Client: The target is a cupin domain-containing protein from Bacillales.

Target sequence: MKRFKFSRETGKKVTHFDSHFIMTKLVMTDSATHVGMVYLEPGDMIGFHETVVNQLLLVIDGEGEVRGETGSSFPISAGEAVFWEKGEGHETKTAVGLTALVVESETLQPHASLEVK

Starting nanobody, with both chains numbered sequentially: EVQLLESGGGEVQPGGSLRLSCAASGFTFSSYVMSWYRQAPGKQREWVSTIVPPDFTLYAESVKGRFTISRDNAKNTLYLQMSSLRAEDTAVYYCAKIDDWFAPQFDQMMDYWGQGTLVTVKP

In silico complex, binder last:
Amino acid sequence: MKRFKFSRETGKKVTHFDSHFIMTKLVMTDSATHVGMVYLEPGDMIGFHETVVNQLLLVIDGEGEVRGETGSSFPISAGEAVFWEKGEGHETKTAVGLTALVVESETLQPHASLEVK
Amino acid sequence: EVQLLESGGGEVQPGGSLRLSCAASGFTFSSYVMSWYRQAPGKQREWVSTIVPPDFTLYAESVKGRFTISRDNAKNTLYLQMSSLRAEDTAVYYCAKIDDWFAPQFDQMMDYWGQGTLVTVKP
């Protein structure tokens, strides 16, 4: 698995056409894509299982722990993402609660501009 | 309307083989993730195997190497080839369809279910 930070600090400021915002690009894909939200209450988990396509899990709120095949757990919190390749076993859990966006696609890649953790 | 119809269950001796079929209609069969689940008497439904288009397959550890999931897109039919059957394989086997790719190993993620076919492996 690979872990990333997504934040406004690495984003691109946009000012054309009287605009004022920051854009952080998250993913690239050229295939059918599923996007969903997961809501974990304190003490909840997404139990260990293998992905069926490439998956990016982006934490929007809260914090928790993620692990892959090796069994070592890593902290993850709002503004951080984890990428799992197709067929990779993975688990997500939280003591305090966690909300995340899940993006899935066969050719899904994290955007090259994302900060690697 | 989505319809899934399992067949091919029956009684078999330990070490024997069966092939289950699931006839699908009401959707573009070749485009969707399909799974097999089973439920033994008094137990929770458990995941057996998943096939993801075009031909990516996953298996529960308890059946890996003994069961093979496959599909025939021309016949809109999902298969489960079971071999080296054991008493603990006795269950009602269900065909299931999901519209999403998130965790097809979780039975609550399935959108549609067949009525099941009984497999009995004699003691």

Consultant: All the structures and binding outcomes here are computed predictions, not measurements.

Client: The first mutant is A103Q, in the binder's CDR3, where alanine rests against target H49. What is your best estimate: does it strengthen, weaken or preserve binding?

Consultant: Weakens it greatly, by this prediction, compared with the start. The mutant has no reliable pose, so its contacts are unknown. I infer that the space beside H49 suits a methyl group better than a long, polar side chain.

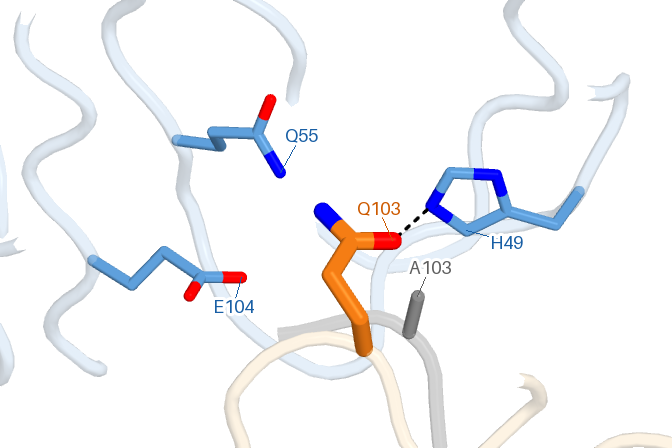
A103Q is shown with the old side chain in gray, the new one in orange, and target H49, Q55 and E104 in blue. These views use one predicted model apiece and draw its polar contacts as dashes; the description keeps to bonds found in a majority of the models.

Client: Binder Q105, also in CDR3, touches target H49 and hydrogen-bonds to the backbone of target E50. Would Q105N be a stronger or weaker candidate?

Consultant: Much weaker, the prediction suggests, and its placement is uncertain. Asparagine keeps the amide but is one carbon shorter, so it may fall short of that backbone.

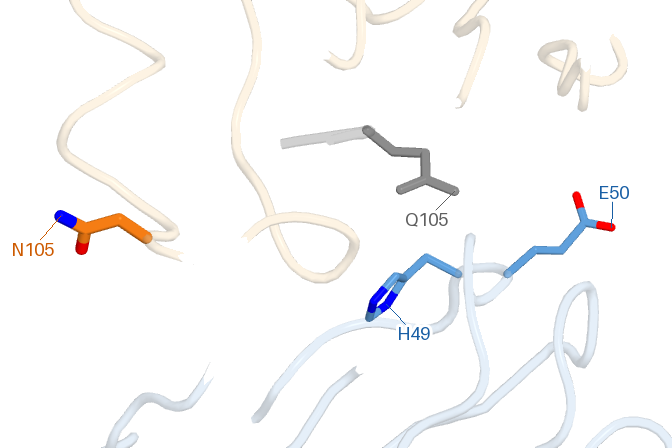
Q105N is overlaid on the earlier design's pose beside target H49 and E50.

Client: In CDR2, binder F56 lies against target V52 and K86. Should F56Q be avoided?

Consultant: Yes, predicted binding drops sharply, with no dependable structure to inspect. A flat ring can cover valine and the hydrocarbon stretch of lysine, which a flexible, polar glutamine probably does poorly.

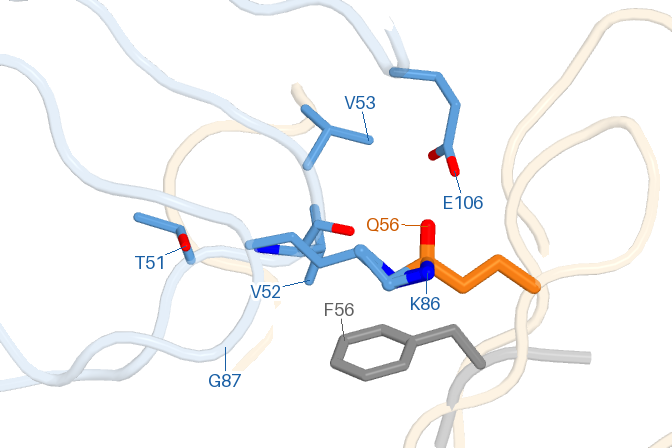
F56Q is shown with target residues including V52, K86 and G87.

Client: Back at binder Q105, with its hydrogen bond to target E50, what does Q105E do to the interaction?

Consultant: It loosens the modelled interaction severely and leaves the pose unresolved. Glutamate has the same reach but cannot donate a hydrogen bond as the amide can. Its negative charge may also be unwelcome near E50.

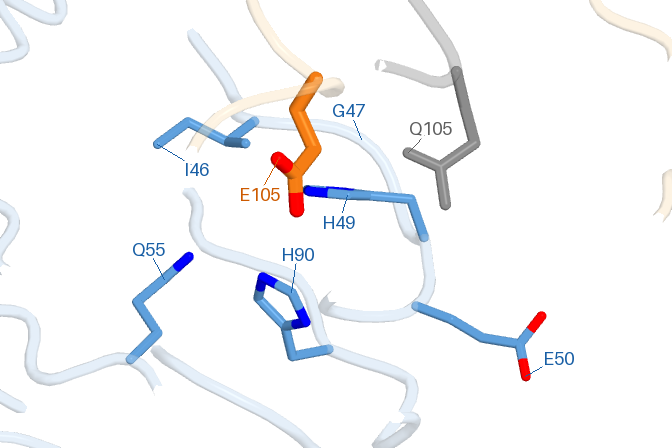
Q105E is laid onto the earlier pose, with target residues including H49, E50 and Q55.

Client: Binder W101 in CDR3 spans target A32, T33, H34, V52, V53 and E104, with a backbone hydrogen bond to H34. Say we engineer in W101N: gain, loss or no real change?

Consultant: A large predicted loss. No new contacts can be assigned, but a small amide is unlikely to replace the broad surface of tryptophan.

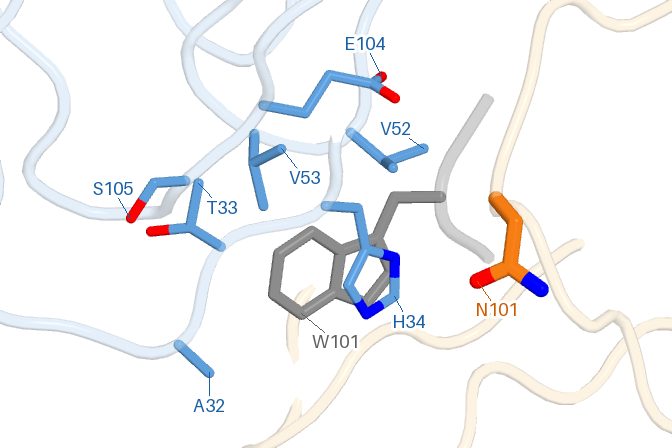
W101N is superimposed on the earlier pose near target H34, V52, V53 and E104.

Client: W101F puts a different aromatic ring on that same patch. Would it be worth keeping?

Consultant: No, computed binding declines, though less than with asparagine. This pose is also uncertain. Perhaps the smaller ring preserves part of tryptophan's packing.

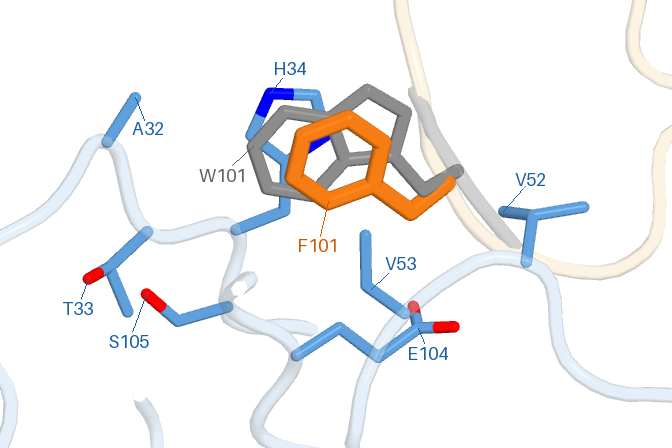
W101F appears among target residues including H34, V52, V53 and E104.

Client: Does Q105T, replacing the binder glutamine that meets target H49 and E50, strengthen, weaken or preserve binding?

Consultant: Weakens it heavily, by the computed estimate, and no trustworthy pose emerges. Threonine can hydrogen-bond, but it is short and branched, so reach may again be the problem.

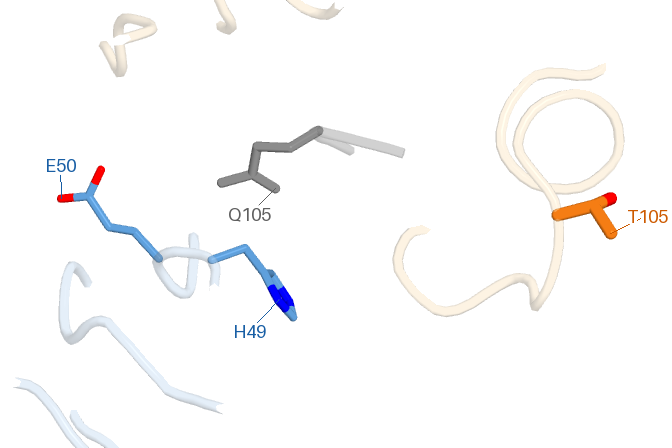
Q105T is overlaid on the earlier pose next to target H49 and E50.

Client: Would W101L, replacing the binder's ring against target H34, V52 and V53, make a stronger or weaker candidate?

Consultant: Far weaker, as modelled, with its contacts undetermined. Leucine fares worse than phenylalanine, suggesting that this patch needs a flat ring more than hydrophobicity alone.

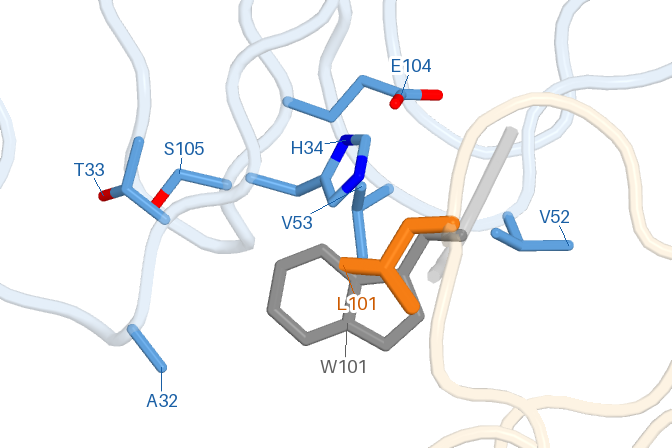
W101L is drawn with target residues including H34, V52 and V53.

Client: Binder P104 in CDR3 leans on target V52. Should P104S be avoided?

Consultant: Yes, expected binding falls steeply, and the binder cannot be placed with confidence. Proline offers a nonpolar ring and restrains the backbone, so serine may cost both the contact and the shape of the loop.

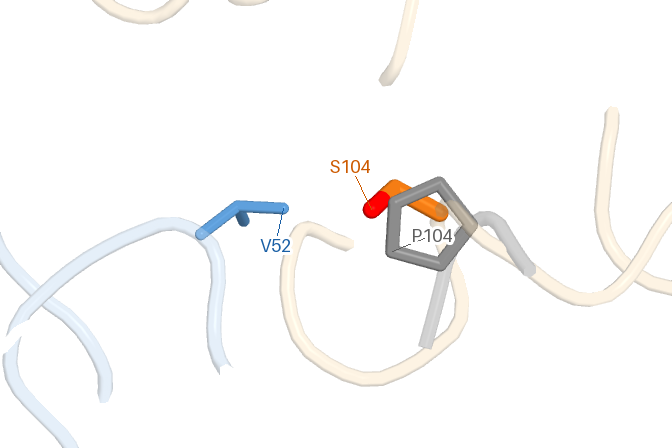
P104S is shown beside target V52.

Client: Binder F102 in CDR3 nestles among target V38, I46, V102 and E104, with a backbone hydrogen bond to E104. Say what F102W does to the interaction.

Consultant: It loosens it greatly in the prediction. Without a credible pose I can only infer why, but the double ring may be too bulky for this mostly nonpolar pocket.

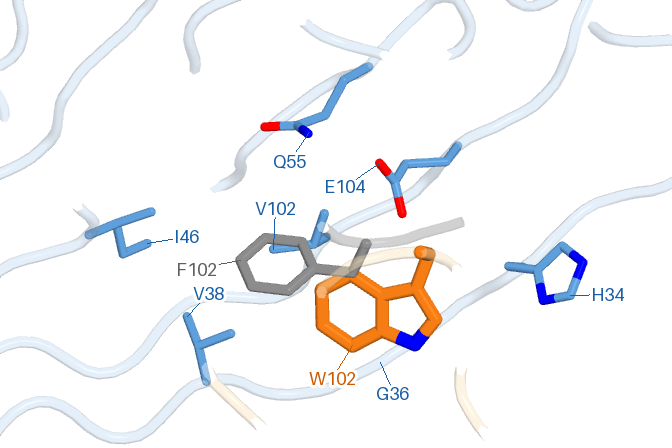
F102W appears with target residues including V38, I46, V102 and E104.

Client: Say we put F102I into that same pocket. Gain, loss or no real change?

Consultant: Loss, and a large one by the calculation, again without a settled pose. Branched isoleucine probably cannot fill the space as a flat ring does. Taken with tryptophan, it points to a need for both the size and shape of phenylalanine.

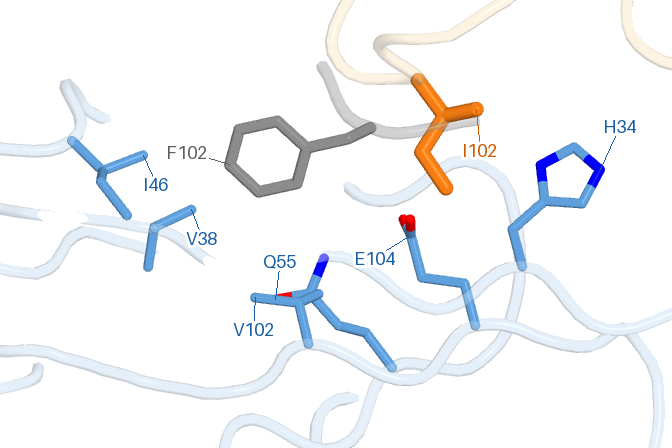
F102I is laid onto the earlier pose near target V38, I46, V102 and E104.

Client: Binder W101 covers target A32 through H34, along with V52, V53 and E104. If W101Y were adopted, would it be worth keeping?

Consultant: Yes, predicted binding improves, and this mutant replaces the start as the running best. Y101 still touches target H34, V52, V53 and E104, but gives up A32, T33 and the backbone hydrogen bond. Binder F106 also loses contact with target I46.

Those losses do not explain the gain. Since phenylalanine does worse than tryptophan, the hydroxyl seems to matter. It may suit the polar surroundings of target H34 and E104, though no hydrogen bond from it is predicted.

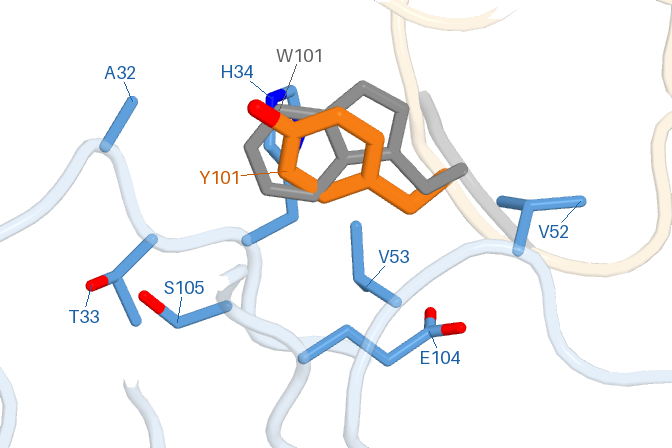
W101Y is shown with target residues including A32, T33, H34, V52, V53 and E104.

Client: In the running best, Y101 sits against target H34, V52, V53 and E104. Do you estimate that Y101I strengthens, weakens or preserves binding?

Consultant: Weakens it drastically, by this prediction, leaving no clear pose. As with leucine, an aliphatic side chain seems a poor substitute for the ring. Y101 stays.

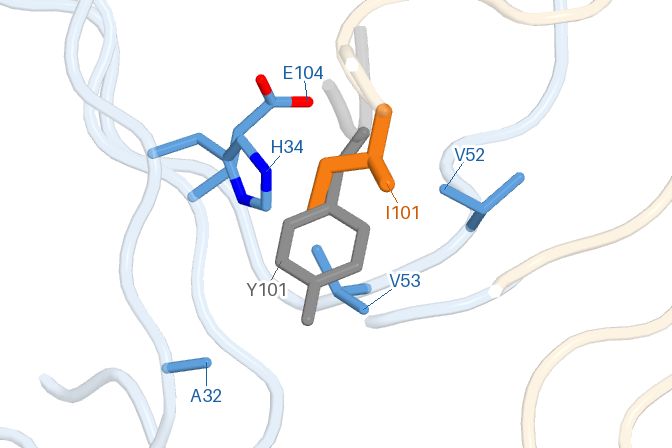
Y101I is drawn beside target A32, H34, V52, V53 and E104.

Client: Binder D100 in CDR3 touches target H34 and lies close to target E104. Would D100G be a stronger or weaker candidate?

Consultant: Stronger, according to the prediction, so it joins W101Y in the running best. G100 only grazes H34. The likely benefit is relief of repulsion between the aspartate and target E104, both negatively charged, although glycine's backbone freedom could also help.

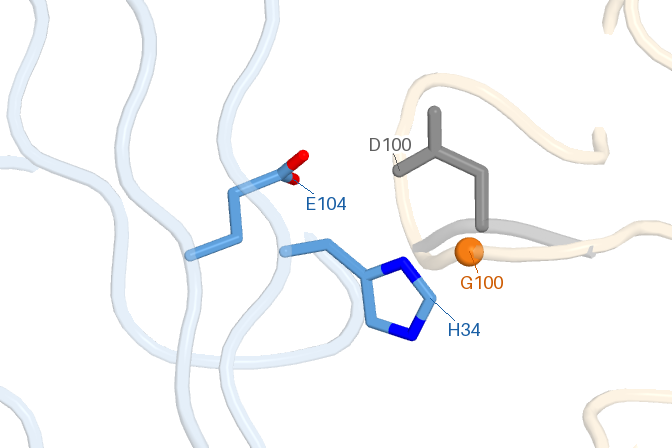
D100G is shown with target H34 and E104.

Client: Binder Q105 still touches target H49 and hydrogen-bonds to the E50 backbone. Should Q105F be avoided?

Consultant: Yes, modelled binding falls far below that of the running best, and the new contacts cannot be trusted. A phenyl ring cannot supply that hydrogen bond. Together, the swaps here suggest that both glutamine's length and its neutral amide matter.

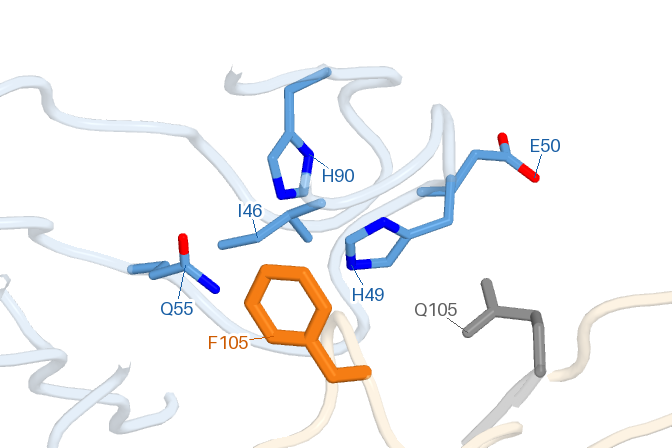
Q105F is superimposed on the earlier pose near target I46, H49 and E50.

Client: The binder's V52, in CDR2, touches the target's own V52. What does the binder swap V52T do to the interaction?

Consultant: It tightens the predicted interaction and is carried into the running best. T52 touches the same target valine, so the contacts do not account for the gain. Threonine has nearly valine's shape, with a hydroxyl replacing one methyl, which might suit a partly exposed position.

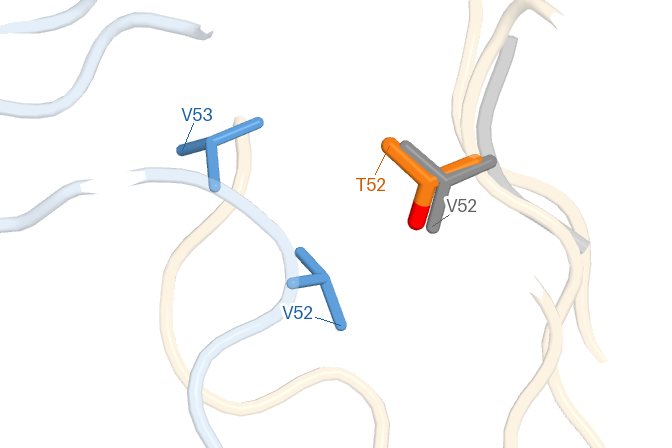
Binder V52T is shown beside target V52 and V53.

Client: Which design is best overall?

Consultant: The one carrying V52T+D100G+W101Y. It is predicted to bind far better than the start, and its interface is modelled with confidence.

Final sequence: EVQLLESGGGEVQPGGSLRLSCAASGFTFSSYVMSWYRQAPGKQREWVSTITPPDFTLYAESVKGRFTISRDNAKNTLYLQMSSLRAEDTAVYYCAKIDGYFAPQFDQMMDYWGQGTLVTVKP

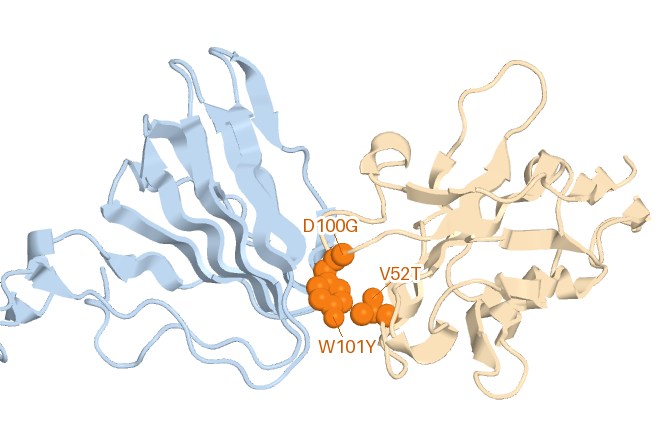
The whole final complex is shown with the target in pale blue, the binder in pale orange, and the side chains that differ from the start as orange spheres.

Client: So what does this target want from a binder?

Consultant: The predictions favor an interface carried by CDR3, with two neighboring aromatic rings. At binder position 101, against target H34, V52, V53 and E104, tyrosine leads, followed by tryptophan and then phenylalanine. At 102 they favor phenylalanine, fitted against target I46, V102 and E104. Just before these rings, glycine at 100 does better than an aspartate near the acidic target E104.

Further along the loop, they favor a small A103 against target H49, a rigid P104 against target V52, and Q105 reaching the backbone of target E50. In CDR2, they prefer threonine to valine at 52, and the ring of F56 over target V52, K86 and G87. Binder L58 touches target E50, and binder F106 touches target G47 and H49, but no mutant tests either.

The swaps to avoid, on these predictions, are a non-aromatic residue at 101, a larger ring or branched chain at 102, glutamine at 56 or 103, serine at 104, and a shorter, acidic or aromatic side chain at 105. Chemical resemblance alone is a poor guide, since even close substitutes at 102 and 105 cost a great deal of predicted binding.